# Side-chain substitutions in a minibinder against NusB

The target was NusB from Pseudomonadota, a bacterial transcription antitermination protein. Its site combined helical surfaces bearing aromatic and polar side chains with the loops beside them. All structures and binding outcomes described here were computed, and none was measured in an experiment.

Target sequence: MTSKKVHGRHGSRWLALQGLYAWVLTNNSIPSIEQDLVASDFQFNPQTVDIMPKISFDAPYVHELIHGIAARKSTLDDLMRPHLDRPLEDLNPVEYAVLLIAIYELSERPEIPYKVVINEAILLAKQFGAQDSHKFVNGVLDKTAKALRRRELASA

Starting binder, 89 residues: MEEEVKKAEDLAQQIRDALERLAEAKEREEFERIKAEVEELGRQFVEQINKIKDKIPEELAEEFYEKALGNYRLLKVTMAAFAKRMAAQ

The two are predicted to dock like this:
Amino acid sequence: MTSKKVHGRHGSRWLALQGLYAWVLTNNSIPSIEQDLVASDFQFNPQTVDIMPKISFDAPYVHELIHGIAARKSTLDDLMRPHLDRPLEDLNPVEYAVLLIAIYELSERPEIPYKVVINEAILLAKQFGAQDSHKFVNGVLDKTAKALRRRELASA
Amino acid sequence: MEEEVKKAEDLAQQIRDALERLAEAKEREEFERIKAEVEELGRQFVEQINKIKDKIPEELAEEFYEKALGNYRLLKVTMAAFAKRMAAQ
């Protein structure tokens, strides 16, 4: 019996964001970051046990996101850059990590509906970002999805 | 109640700002000082959420608790990254 549960794909994105955040801020190696993310010490905090949801995640998908995004950083940067209102280097690290995940999914996971990708990105931006981060993320992704998911958008 | 929600939002923003400073800390003394700031702000944030949770929409309270969890997770990954940076000299 669990009091609150996060679905496996959402939990995977949730963990991947944390790894990418660490990567962007510290430039530590991706294998080192991934090792920390899935270690049991990262799964629990005794001081907040009563308020923490039980996280379900898919370890292969966490791996895919972190490694796939790092391998494609320049491509993903180029896909988002036309839709930013500021230099990419000035992005808030949380917003940047959320955009990297979402744009990876928009470009590399066509079976995931673009509305699901954008909704999941908004949830991550609300959970980790600043007060208005989800509005910024939504605006960038609306434009990016129009470029990357033209066929899917035409049927909506 | 708008003031109390704003206070919670301001605390969340202060935590995120402190976490970014924490990630950039080069020395152990500086890191520990900022880490303590993040932890104290985190305690204040959870306390504020607990104070107002029954007076605001359930969805907003859940959003605040998920943000508290997210802040904690970002703290943990930053601590792990710092420990590895110090070990590498």

The starting binder engaged the site mainly through helix 3, which ran from target Ile51 and Met52, past Trp14, Tyr21 and Phe42, to Asp36. Binder helix 1 added contacts around target Leu25, Pro93 and Gly129. Each mutant was made from, and compared with, the best design up to that point, called the parent.

## Gln13Arg + Arg16Leu + Leu74Trp

Once Gln13Arg + Arg16Leu + Leu74Trp was in the sequence, predicted affinity was much lower. In helix 1, Leu16 lay against target Tyr21 but gave up the arginine's hydrogen bond to the backbone of target Gly129, and binder Arg13 found no stable partner. In helix 3, Trp74 kept the leucine's contacts with target Gln18, Tyr21 and Phe128 and added Leu17 and Val94. The binder shifted, and its Lys67 lost hydrogen bonds to the target backbone. The bulky indole may have displaced it, although no substitution was tested alone.

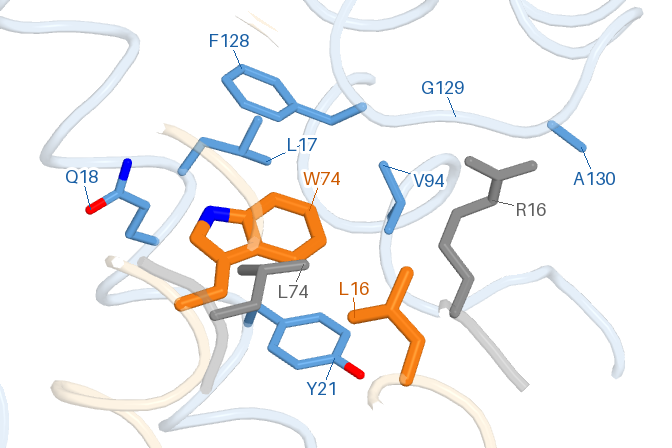
Leu74Trp and Arg16Leu near target Tyr21, Phe128 and Gly129, with old side chains in gray, new ones in orange and target residues in blue. Throughout, dashed lines are the polar contacts of just the one model drawn; the description keeps to bonds found in a majority of the models.

## Val77Leu + Lys84Leu

For this binder, Val77Leu + Lys84Leu greatly hindered predicted binding. In the parent's helix 3, Val77 sat against target Ala22 and Phe42, while binder Lys84 formed a salt bridge with target Asp36 and hydrogen-bonded to Ser32. The mutant could not be placed reliably on the target. Leucine cannot replace the lysine's polar interactions and may have been too large at position 77, but both explanations were inferences.

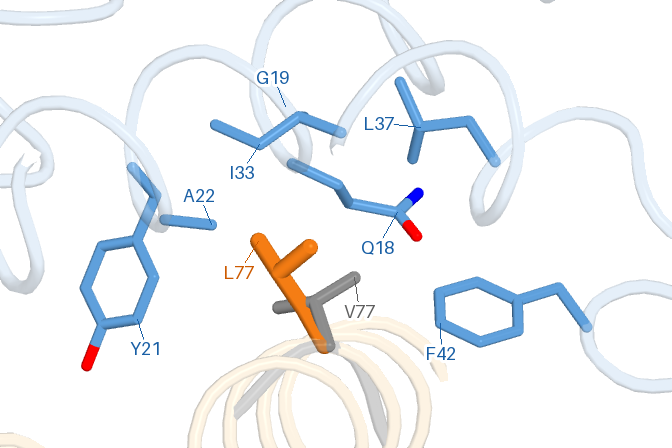
Val77Leu laid onto the parent's pose, beside target Ala22, Leu37 and Phe42.

## Glu66Thr + Ala80Arg

When the binder carried Glu66Thr + Ala80Arg, its predicted affinity rose, and this mutant became the parent. Early in helix 3, Thr66 settled against target Gln127, which the glutamate had only grazed. Farther along, Arg80 gave up the alanine's contact with target Phe42 but formed a salt bridge with Asp36. Either the closer packing or the charge pairing could have contributed.

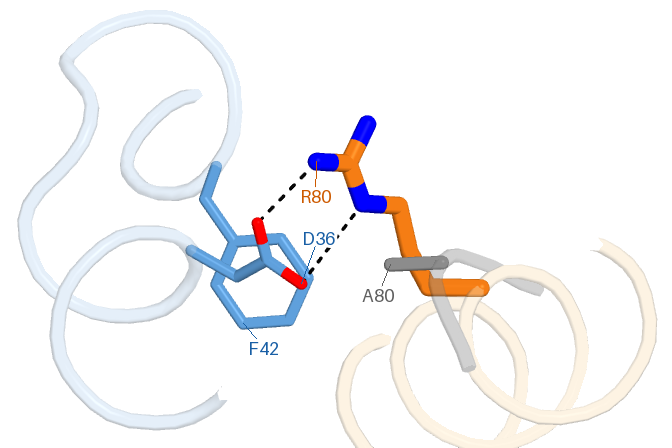
Ala80Arg beside target Asp36 and Phe42.

## Ala68Gly + Leu74Val + Val77Arg

The binder carrying Ala68Gly + Leu74Val + Val77Arg fell far short of the parent in predicted binding, and its position on the target was uncertain. Binder Ala68 had only brushed target Ile51, but glycine can destabilize a helix. Valine shortened the side chain that had reached target Tyr21 and Phe128. Arginine put a long, charged group where binder Val77 had met target Tyr21, Ala22 and Phe42, plausibly a poor match for that largely nonpolar surface.

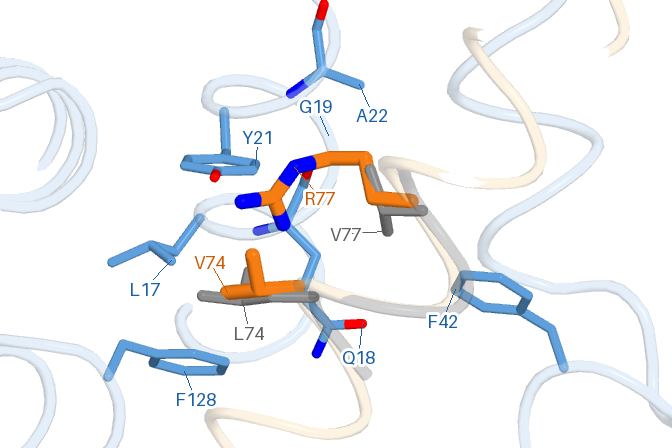
Val77Arg and Leu74Val laid onto the parent's pose, near target Tyr21, Ala22, Phe42 and Phe128.

## Glu62Leu + Leu69Ile + Leu74Ala

Against the target, the Glu62Leu + Leu69Ile + Leu74Ala form was predicted to perform far worse than the parent. No dependable binding geometry emerged. Leu62 removed the charge that had paired with target Lys4, Ile69 reshaped a side chain resting on target Trp14, Pro53 and Ile55, and Ala74 truncated one resting on target Tyr21 and Phe128. The effects of these helix 3 changes could not be separated.

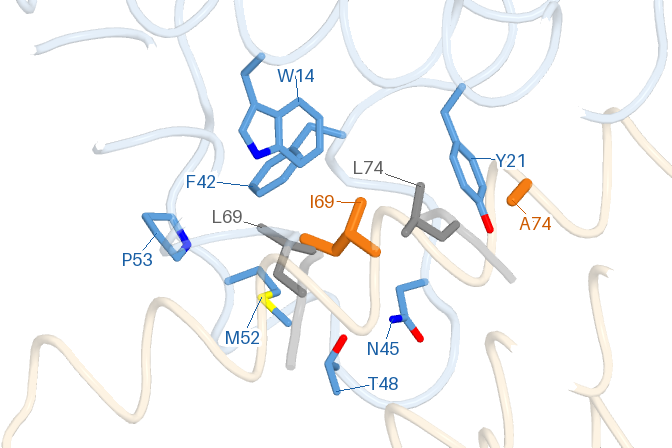
Leu69Ile and Leu74Ala with target Trp14, Tyr21, Met52 and Pro53.

## Leu69Lys

With Leu69Lys in the sequence, predicted affinity was lower. The leucine had lain against target Trp14, Pro53 and Ile55, whereas the lysine merely skimmed target Asp50. Binder Tyr65 also lost contact with target Ile51, and binder Lys84 lost a hydrogen bond to target Ser32. This single substitution suggested that a charged side chain could not stand in for leucine on the hydrophobic patch.

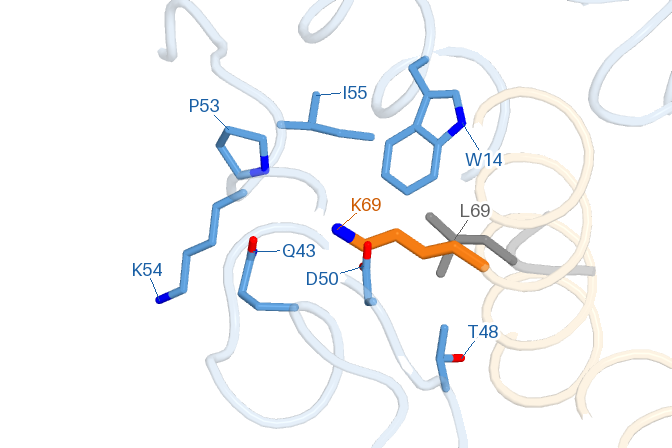
Leu69Lys among target Trp14, Asp50, Pro53 and Ile55.

## Glu62Trp + Tyr72Gln + Val77Gln

Glu62Trp + Tyr72Gln + Val77Gln severely hindered modelled binding. Binder Trp62 exchanged the salt bridge to target Lys4 for contact with Ile51, and binder Gln72 lost the tyrosine's hold on target Asn45 and Pro46. Binder Gln77 still reached target Tyr21 and Phe42, but no longer Ala22. The salt bridge from binder Lys84 to target Asp36 also disappeared. Lost charge pairs and a polar amide on a nonpolar surface may have outweighed the contacts gained.

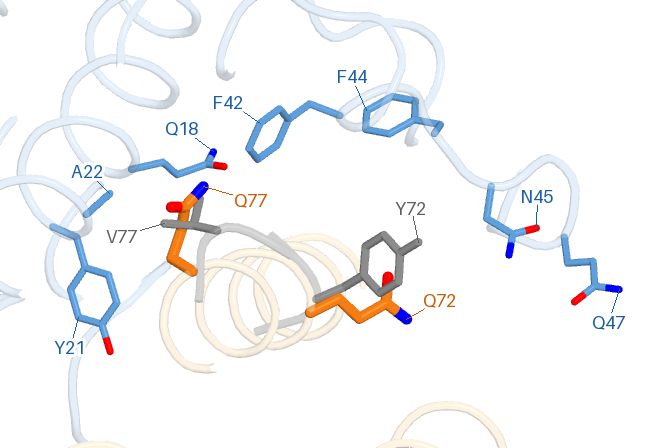
Val77Gln and Tyr72Gln near target Tyr21, Ala22, Phe42 and Asn45.

## Arg80Leu

When the binder carried Arg80Leu, its predicted affinity held about steady, and the parent was retained. Leucine gave up the salt bridge to target Asp36 and leaned on target Phe42 instead. The bridge therefore appeared dispensable, either because it added little or because nonpolar contact compensated for it.

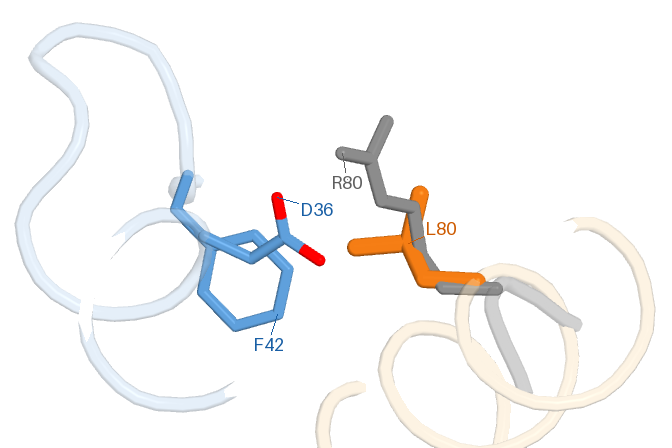
Arg80Leu beside target Asp36 and Phe42.

## Ile49Val + Thr66Val + Thr78Ser

The binder carrying Ile49Val + Thr66Val + Thr78Ser outperformed the parent in predicted binding and replaced it. Binder Val66, with a methyl in place of threonine's hydroxyl, kept target Gln127 and added Pro53. Binder Val49 in helix 2 had no persistent target contact, and Ser78 in helix 3 only grazed target Tyr21 and Leu25. Helix 2 nevertheless gained a foothold, with its Asn50 and Lys53 meeting target Asp50. This mutant alone did not reveal which substitution mattered.

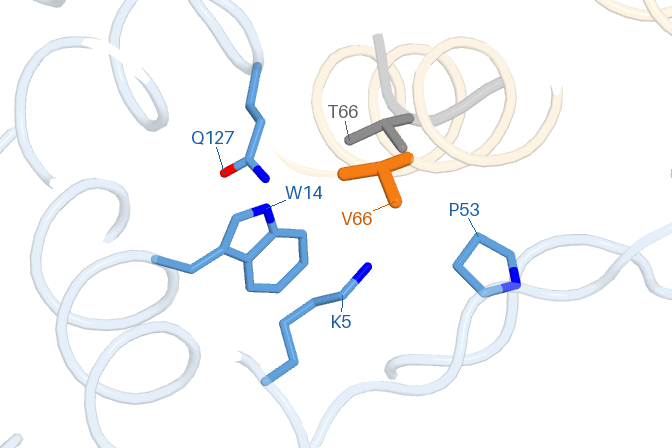
Thr66Val near target Trp14, Pro53 and Gln127.

## Ala81Ser

Against the target, the Ala81Ser form was predicted to perform worse than the parent. Both side chains, late in helix 3, made only marginal contact with target Thr26, while the distant binder Tyr65 lost target Val49. The contacts did not clearly explain the decline.

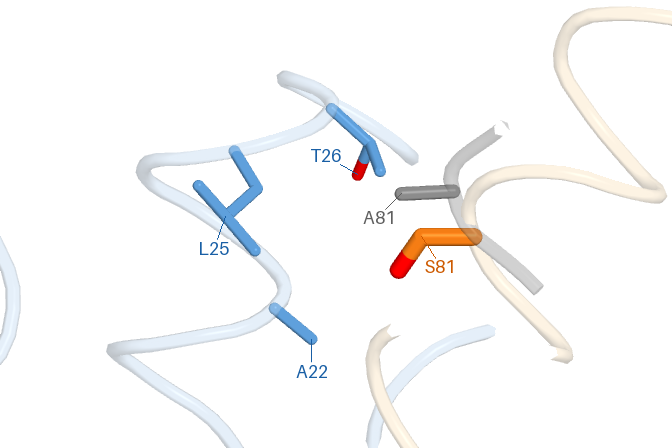
Ala81Ser near target Ala22, Leu25 and Thr26.

## Val66Thr

Once Val66Thr had restored the threonine, predicted affinity was lower. The side chain kept target Gln127 but lost Pro53, and binder Gln13 lost target Ala130. Because valine and threonine are similar in shape, the result suggested a preference for nonpolar surface beside the proline ring. The reversal also supported a role for Val66 in the earlier gain, and valine stayed.

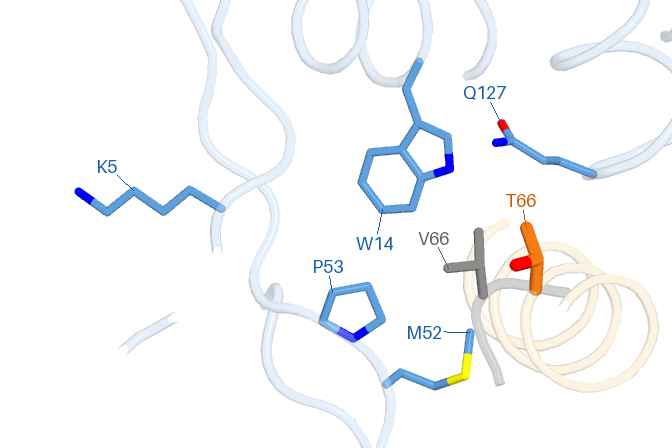
Val66Thr near target Trp14, Met52, Pro53 and Gln127.

## Tyr65Phe

For this binder, Tyr65Phe helped predicted binding and was carried forward. The tyrosine in helix 3 had contacted target Val49, Ile51 and Pro53, whereas phenylalanine lay against Ile51, Met52 and Pro53. The binder also shifted, bringing its Leu19 onto target Tyr21, its Glu20 onto target Pro93 and its Phe45 onto target Phe44, while helix 1 lost some contacts around target Gly129 to Gln131. Removing the hydroxyl may have let the ring sit more comfortably on this hydrophobic stretch.

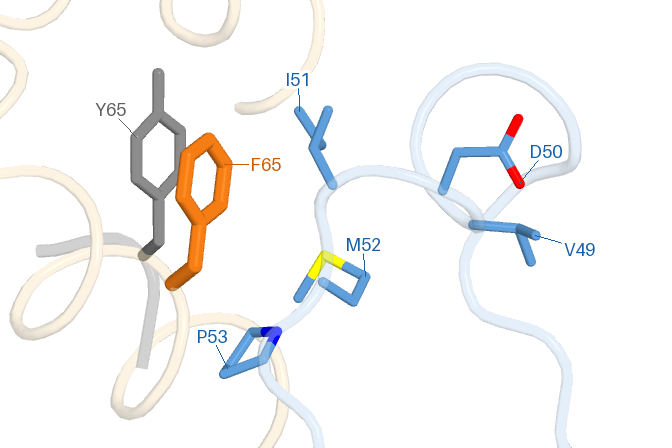
Tyr65Phe beside target Val49, Ile51, Met52 and Pro53.

## Leu74Ala + Arg80Ser

When the binder carried Leu74Ala + Arg80Ser, its computed affinity stayed roughly level, and the parent was kept. Binder Ala74 touched target Gln18 in place of Tyr21 and Phe128. Binder Ser80 replaced packing against target Asp36 and Phe42 with a hydrogen bond to Asp36. Leucine was thus not essential at position 74 in this background, even though Leu74Ala had earlier been part of a much poorer mutant.

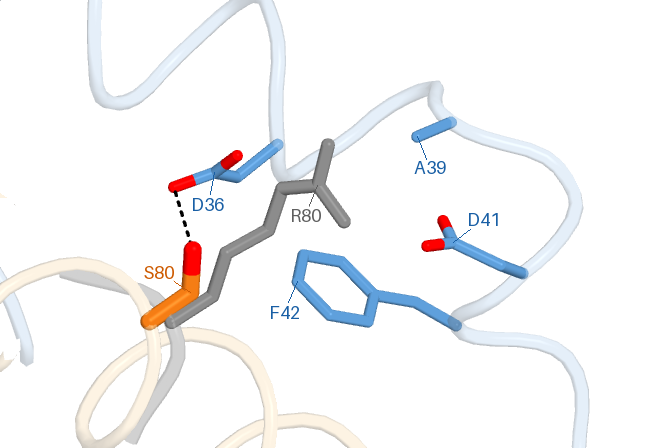
Arg80Ser near target Asp36, Ala39 and Phe42.

## Gln13Phe + Gly70Lys + Ala81Gly

The binder carrying Gln13Phe + Gly70Lys + Ala81Gly greatly underperformed the parent in predicted binding. Binder Phe13 rested on target Ala130, and binder Lys70 reached target Trp14, Gln127 and Phe128, hydrogen-bonding to Gln127. Binder Gly81 loosened its contact with target Thr26 and lost a backbone hydrogen bond to Asn28. Elsewhere, binder Leu19, Val49 and Phe65 lost target Tyr21, Phe44 and Pro53, respectively. A long side chain replacing Gly70 may have pushed the surfaces apart, although the new glycine could also have weakened helix 3.

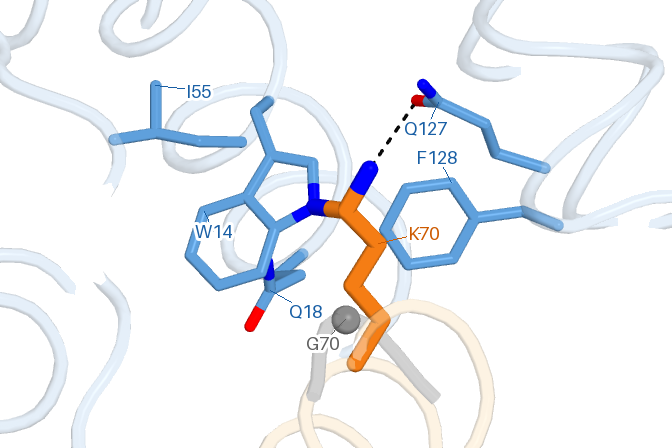
Gly70Lys among target Trp14, Gln18, Gln127 and Phe128.

## Tyr72Leu + Phe82Leu + Arg85Lys

Against the target, the Tyr72Leu + Phe82Leu + Arg85Lys form was predicted to perform on a par with the parent, and it was not adopted. Binder Leu72 preserved contact with target Phe44. Near the end of helix 3, Leu82 and Lys85 both stayed on target Thr26, but the phenylalanine's packing on target Leu25 and the arginine's hydrogen bond to its backbone were lost. Keeping each position's hydrophobic or basic character may have been sufficient.

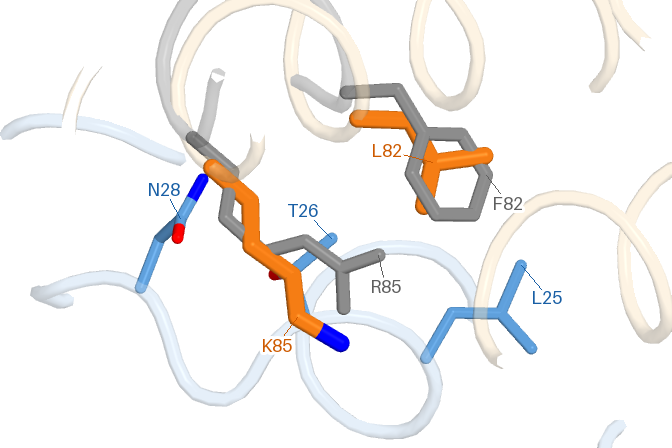
Arg85Lys and Phe82Leu beside target Leu25, Thr26 and Asn28.

## Ile49Val + Tyr65Phe + Glu66Val + Thr78Ser + Ala80Arg

The best design overall was the Tyr65Phe mutant, which differed from the start by these five substitutions. It was predicted to bind far better than the starting binder, and its interface was modelled with confidence.

Final binder: MEEEVKKAEDLAQQIRDALERLAEAKEREEFERIKAEVEELGRQFVEQVNKIKDKIPEELAEEFFVKALGNYRLLKVSMRAFAKRMAAQ

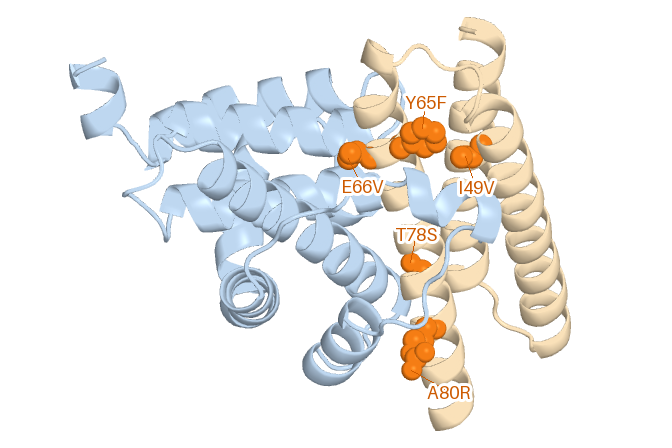
The whole final complex, with the target in pale blue, the binder in pale orange and side chains that differ from the start as orange spheres.

The predictions favored a hydrophobic face on helix 3, with Phe65, Val66 and Leu69 covering target Trp14 and Ile51 to Pro53. At each of these binder positions, a single substitution showed a more polar residue faring worse, and alanine was likewise preferred to serine at position 81. Compact, nonpolar Val77 appeared suited to target Leu37 and Phe42. Leucine, arginine and glutamine there all accompanied large predicted losses, although always alongside other changes.

Binder Arg73 hydrogen-bonded to target Gln18, binder Lys84 paired with target Asp36, and binder Arg16 held the backbone of target Phe128 and Gly129. Helix 2 added nonpolar contact with target Phe44 through its Phe45, Val46 and Val49. None of these contributions was isolated. Binder position 80 accepted arginine, leucine or, together with Ala74, serine, and positions 72, 82 and 85 jointly tolerated smaller residues of similar character.

Overall, the predictions favored keeping those polar anchors and avoiding polar side chains at binder positions 65, 66, 69 and 81. More tentatively, they argued against added bulk at positions 70, 74 and 77 and against new glycines in helix 3.